The RNA-binding protein Hfq from Flexistipes poses a mixed chemical problem. The site offers exposed backbone that needs hydrogen-bond partners, greasy side chains that need cover, and a flexible, acidic tail. How should a 71-residue minibinder serve all three? Every verdict on binding below is computed from predicted structures, and nothing has been measured.

The target sequence: MGKKVNIQDVFLNYVRKKRITVAVYLINGVKLEGVVKGFDNFVIIIKDDSQKMIYKHAISTITPSVEIEDIEIE

The starting binder, our first lead: GKKRRIRIKKVFRKLYRIAKKVFKKLGIPFPPDATPDNALFIGDFLRKYIEELDSNYNYILEDEDIEEEEQ

The predicted pose of the binder on its target:
Amino acid sequence: MGKKVNIQDVFLNYVRKKRITVAVYLINGVKLEGVVKGFDNFVIIIKDDSQKMIYKHAISTITPSVEIEDIEIE
Amino acid sequence: GKKRRIRIKKVFRKLYRIAKKVFKKLGIPFPPDATPDNALFIGDFLRKYIEELDSNYNYILEDEDIEEEEQ
């Protein structure tokens, strides 16, 4: 049947490994920018001039600064 | 083995359409930089409205979401 994949983990690992700057939009409309340094099920850590821990429940959208390609698995 | 790739842009386009409706319904500001091809929508409130995602943001890939390529 279908394979279960964590699309967030796939995307976040990709941008982290590639050091792609992302924009993180919060549900209140605030935009934060930085490079993803780490993440788990609850938070994402990004860094620009300082490290910030952002709770995923406060996030609406993450967009990469450059277009990403289809992601190889395995 | 064969290499497999997630057609992540196709997945994003599917989620984009759903998310746009949800943002409008909830009155949440839609991110200006989001496009159908690159936006990851991960807010907890979105999980409720996107049946393709489970409680841990897992997405169930269908055959159409995966591209198999000969090396």

Is P31A+N38F+F41I likely to strengthen binding? No, it probably weakens it. In the current lead, these loop residues rest on the target: Pro31 on Tyr25 and Thr61, Asn38 on Pro64, and Phe41 on Thr61. The mutant cannot be placed reliably. Losing two rings and gaining another may reshape the loop too much.

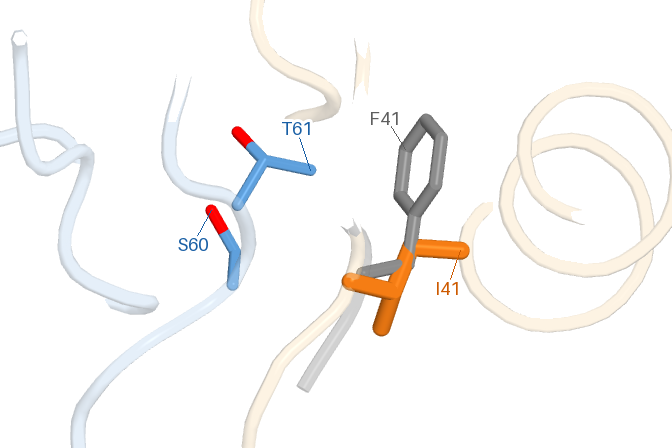
F41I beside target Ser60 and Thr61, with the old side chain gray, the new one orange and target residues blue. Here and below, any dashes link polar atoms that lie close in one sampled model; the text goes by what most predictions agree on, which may be fewer bonds.

Is R4E+I6M+A39K affinity-enhancing, affinity-reducing or affinity-neutral? Affinity-reducing, by prediction. In the binder's first strand, Arg4 forms a salt bridge with target Glu74, while Ile6 meets target Ile7, Val10 and Ile73. The mutant's placement is uncertain. Glutamate could repel the acidic tail, though the other mutations may contribute.

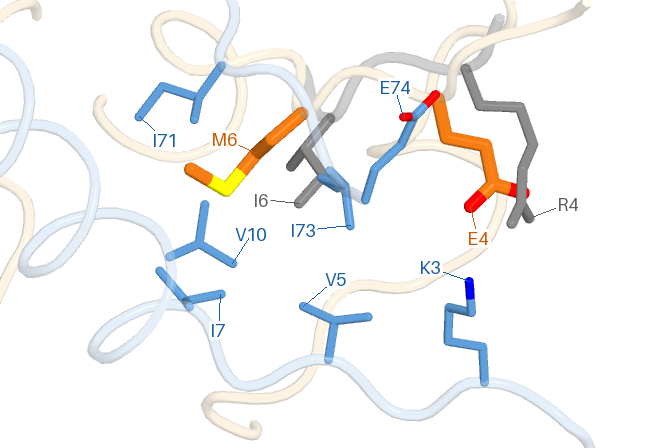
I6M and R4E near target Ile7, Val10, Ile73 and Glu74.

Does R7Y+F23S+Y57L reduce the binder's affinity? Yes, predicted affinity falls. Binder Arg7 only grazes the target, but helical Phe23 covers target Ser60, and loop residue Tyr57 lies against target Gln8. No dependable complex emerges, perhaps because two aromatic contact surfaces go at once.

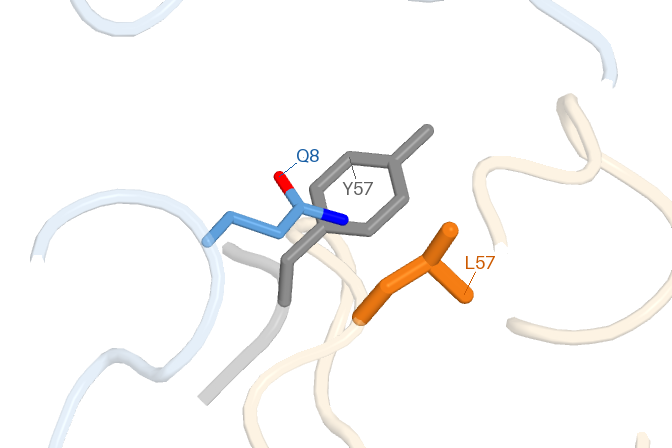
Y57L beside target Gln8.

Could you tell me whether I42M+D44Y+N58T improves affinity? No, modelled affinity holds about steady. Met42 keeps the binder loop's backbone hydrogen bond to target Ser60 and reaches farther, to Ile44 and Lys56. Tyr44 settles against target His57, but Thr58 gives up a hydrogen bond to target Asn6. Gains and losses may cancel, and the lead is unchanged.

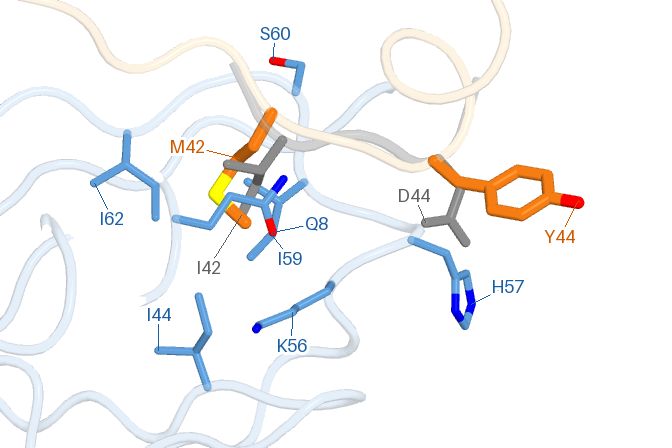
I42M and D44Y among target Lys56, His57, Ile59, Ser60 and Ile62.

Would one expect F12H+A39I to bind less well than the current lead? Yes, weaker binding is anticipated. Phe12, in the binder's first helix, touches target Phe11, and loop residue Ala39 skims target Thr61 through Thr63. The mutant has no convincing fit. Histidine may be too polar for that aromatic contact, or isoleucine too bulky for the loop.

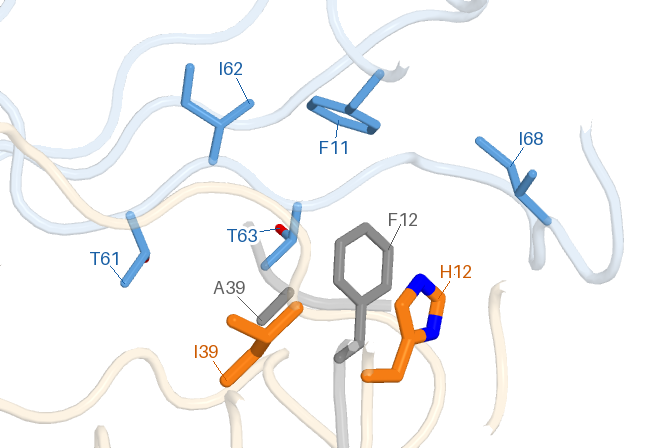
F12H and A39I near target Phe11, Thr61, Ile62 and Thr63.

Is I8E+K9S+L61I likely to strengthen binding? No, it probably weakens it greatly. In the lead, helical Ile8 nestles against target Ile7 and Ile71, and Leu61 pairs its backbone with target Lys3. The mutant's position is unresolved. Plausibly, adding an acid and removing a lysine both go badly beside the acidic tail.

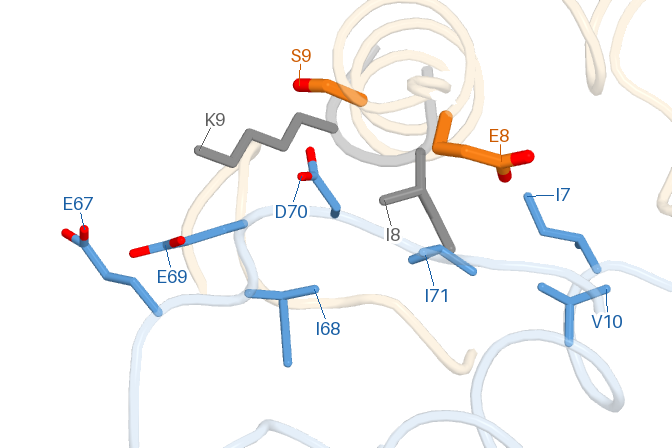
I8E and K9S near target Ile7, Glu67, Asp70 and Ile71.

How would you categorise R4L+F41M+E67D? As affinity-neutral in the model, so the lead stays. Leu4 loses the salt bridge to target Glu74 but retains its backbone bond and side-chain contact with Ile73, suggesting that the bridge is dispensable. Met41 only brushes target Thr61, while Asp67, in the binder's second strand, no longer sits close to target Asp70.

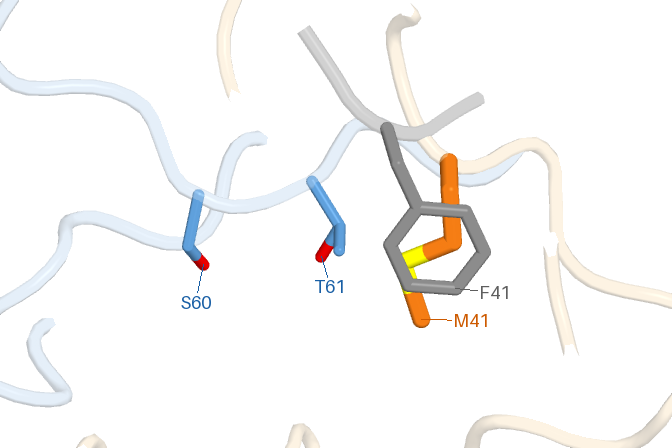
F41M beside target Ser60 and Thr61.

Does F23I+L40A+Y59L reduce affinity? Yes, computed affinity decreases. The lead's Leu40 lies against target Gln8 and Phe11, its Tyr59 against Ile7, and its Phe23 against Ser60. All three side chains shrink, and the mutant cannot be positioned with confidence. Lost nonpolar cover is a reasonable explanation.

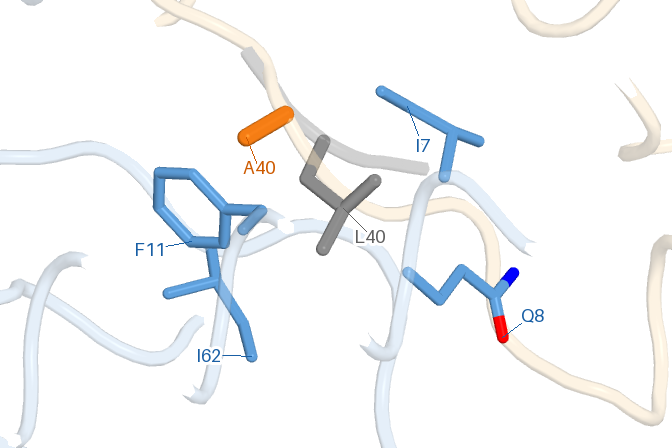
L40A near target Ile7, Gln8, Phe11 and Ile62.

Can you say whether L40I+E67D improves affinity? No, predicted affinity is about level, and the lead stands. Ile40 preserves leucine's contacts, including the backbone bond to target Ile62, and adds side-chain contact with Ile7 and Ile62. Binder Asp67 remains near the like-charged target Asp70. Both swaps conserve their chemistry, which may be why so little changes.

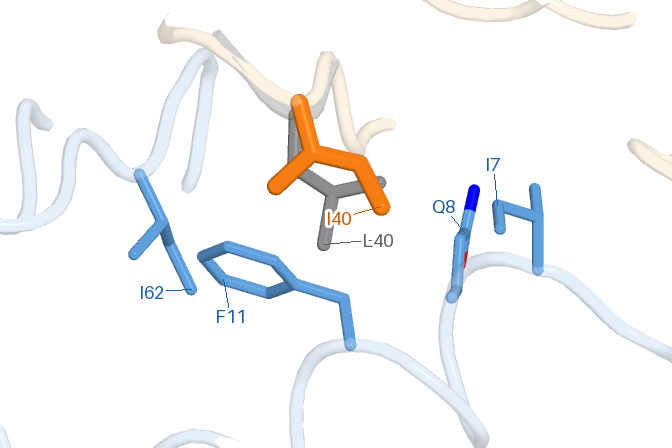
L40I among target Ile7, Gln8, Phe11 and Ile62.

Would one anticipate weaker binding from D33E+L40Q+F41D? Yes, far weaker binding is predicted. In the lead's loop, Asp33 hydrogen-bonds to target Tyr25 and forms a salt bridge with Lys31. The mutant lengthens that side chain and makes two greasy residues polar, leaving no trustworthy complex. Burying glutamine and aspartate would probably be costly.

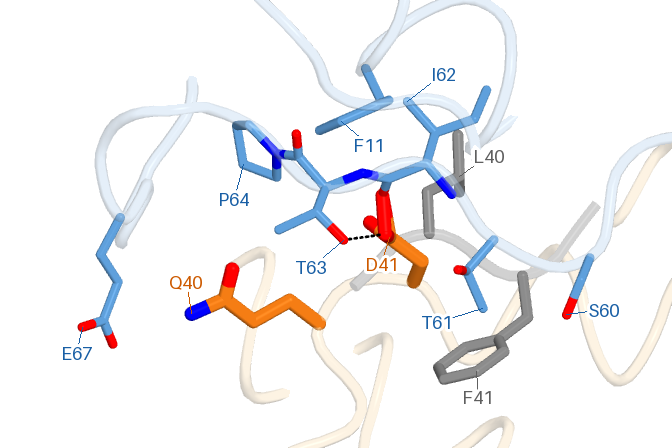
F41D and L40Q near target Phe11, Ser60, Thr61 and Ile62.

Is R4F+A34G+L61T likely to strengthen binding? No, it probably weakens it. Phe4 keeps only the backbone bond to target Ile73, and Thr61 of the binder loses leucine's hold on target Lys3 and Val5. Binder Pro31 also leaves target Tyr25 and Thr61, possibly because Gly34 loosens its loop.

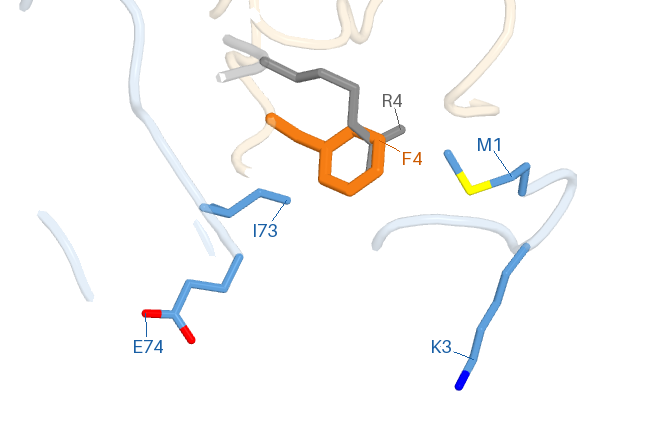
R4F near target Lys3, Ile73 and Glu74.

Where does I42V+D44P fall: enhancing, reducing or neutral? It is predicted to enhance affinity, and it becomes the current lead. Val42 keeps the backbone bond to target Ser60 and the contacts with Ile59 and Ile62, trading Gln8 for Lys56. Pro44, in the binder's second helix, merely grazes target His57. These contacts hardly explain the gain, though proline might stiffen the start of the helix.

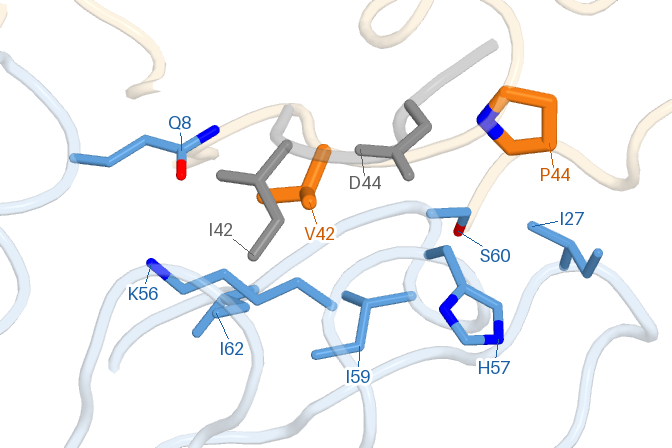
I42V and D44P near target Lys56, His57, Ile59, Ser60 and Ile62.

Does V42P+I60D+D63E reduce affinity? Yes, modelled affinity decreases. Proline has no backbone NH to donate, and Pro42 loses the bond to target Ser60, although it gains one to Gln8. Neither new acid finds a lasting partner, and binder Leu61 lets go of the backbone of target Lys3. Broken backbone pairing may account for the decline.

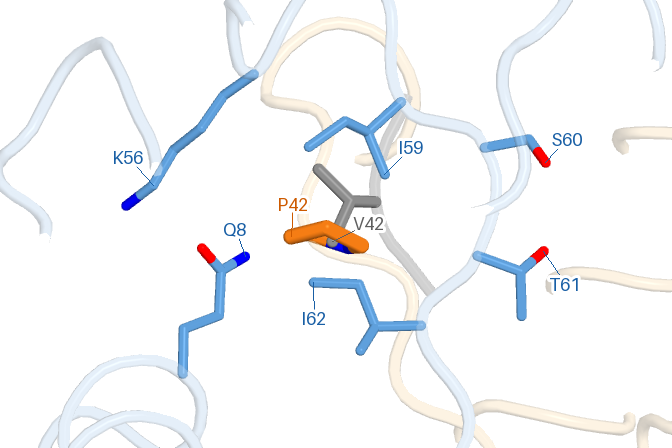
V42P near target Gln8, Ile59, Ser60 and Ile62.

Could you tell me whether R4K+I8L+V42E improves affinity? No, predicted affinity drops sharply. In the current lead, Arg4 holds target Ile73, Ile8 fits against Phe11, Ile68 and Ile71, and Val42 covers Ile59 and Ile62. The mutant has no reliable placement. A charge on Val42's greasy patch is an obvious suspect, but the two conservative swaps cannot be cleared.

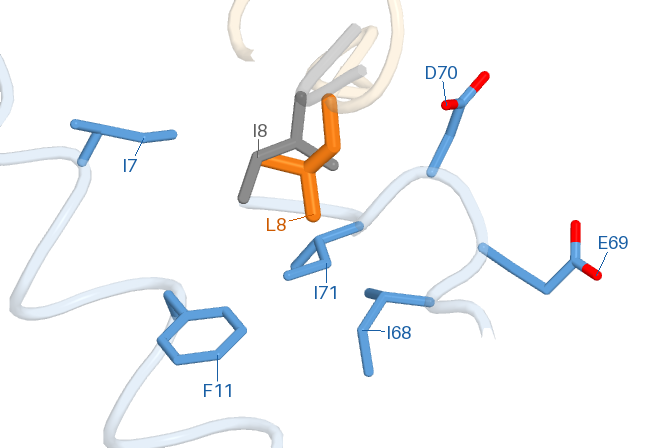
I8L near target Phe11, Ile68, Asp70 and Ile71.

Would one expect K3R+D37G+F45K to bind less well than the current lead? No, one would anticipate better binding, and this mutant takes the lead. In the binder's first strand, Arg3 forms salt bridges with target Glu72 and Glu74, where lysine reached only Glu72. Gly37 removes an acid near target Glu67, and neighbouring Asn38 gains a hydrogen bond to the backbone of target Ile68. Lys45 makes no lasting contact. All three mutations make the binder more positive, which should suit the acidic tail.

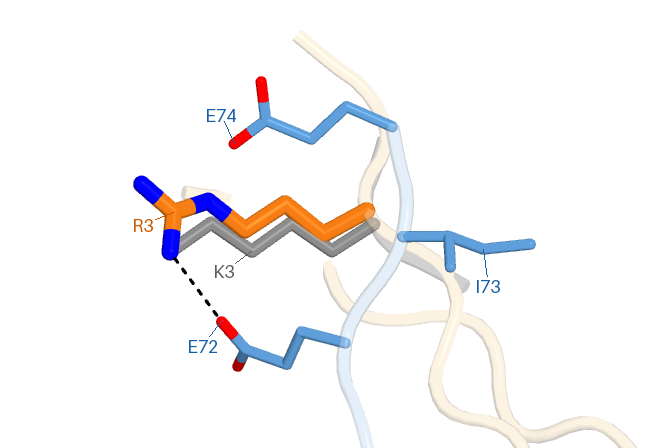
K3R beside target Glu72, Ile73 and Glu74.

Is L40M+L46I+Y59F likely to strengthen binding? Yes, likely, and it becomes the current lead. The binder shifts on the target. Met40 gives up leucine's contacts, including the backbone bond to target Ile62, and rests on Thr61. Helical Ile46 now reaches target Ser60, and Phe59 moves its backbone pairing from target Val5 to Ile7 while also touching Gln8. The benefit may lie in the new seating as a whole.

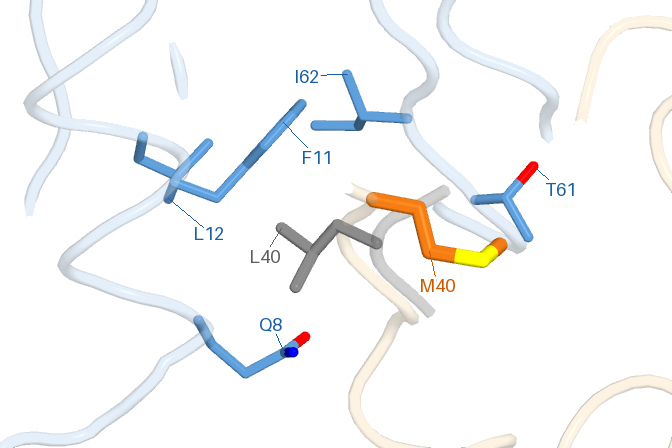
L40M near target Gln8, Phe11, Thr61 and Ile62.

How would you categorise R5Y+I6M+I60D? As affinity-enhancing in the prediction, so it takes the lead. Tyr5 spreads along target Asp70, Ile71 and Glu72, where arginine touched only Asp70. Met6 keeps the backbone bond to target Ile71 and lies against Ile7 and Val10, while Asp60 gains a salt bridge to target Lys4. Both I6M and I60D appeared earlier in mutants that fared worse, so their value may depend on the accompanying mutations and the binder's seating.

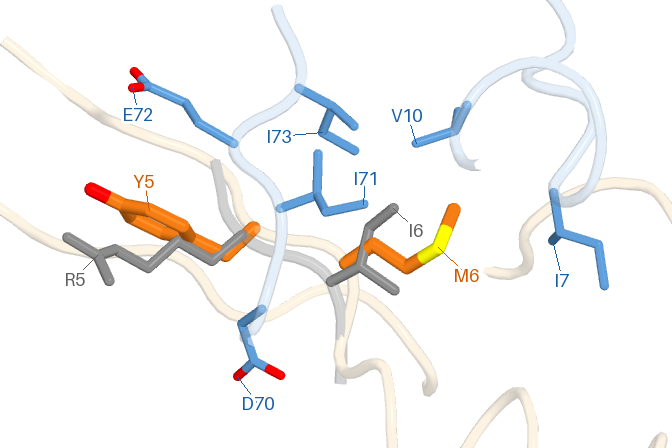
I6M and R5Y near target Ile7, Val10, Asp70, Ile71 and Glu72.

This mutant is the best overall, with a confidently modelled interface and far better predicted binding than the start. It carries I42V+D44P, K3R+D37G+F45K, L40M+L46I+Y59F and R5Y+I6M+I60D.

Its sequence: GKRRYMRIKKVFRKLYRIAKKVFKKLGIPFPPDATPGNAMFVGPKIRKYIEELDSNYNFDLEDEDIEEEEQ

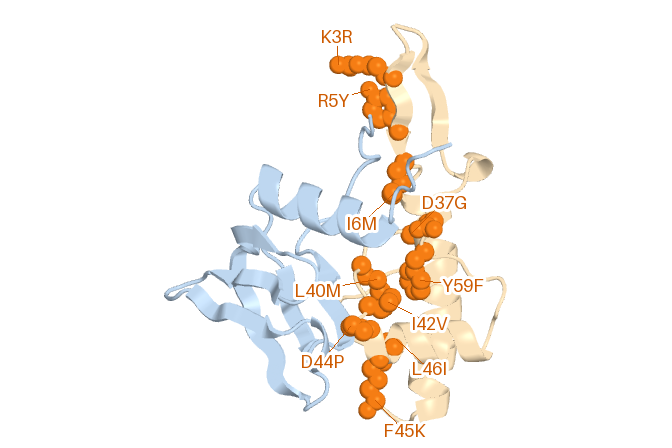
The final complex, with the target pale blue, the binder pale orange and side chains that differ from the start as orange spheres.

What does this target want? The predictions favor backbone pairing in three places. Binder Arg4 and Met6 pair with Ile73 and Ile71 in the target's tail. Binder Phe41 and Gly43 pair with target Ile62 and Ser60, taking over from positions 40 and 42. Binder Phe59 and Leu61 pair with target Ile7 and Val5.

Around those bonds, the predictions favor nonpolar side chains. Binder Met6, Val11 and Phe12 cover target Ile7, and binder Ile8 lies against Ile68 and Ile71. The large ring of binder Phe41 spans target Phe11, Leu12, Ile59 and Ile62, while binder Pro31 and Pro32 rest on Tyr25, to which Asp33 hydrogen-bonds. Charges are favored where they meet a partner: binder Arg3 with target Glu72, Lys9 with Glu67, and Asp60 with Lys4.

The models argue against acids at binder positions 4, 8, 41 and 42, a small or polar residue at 40, proline at 42, and giving up Phe23 or Leu61. Since every mutant combines several mutations, each of these warnings is an inference about a position tested only in company.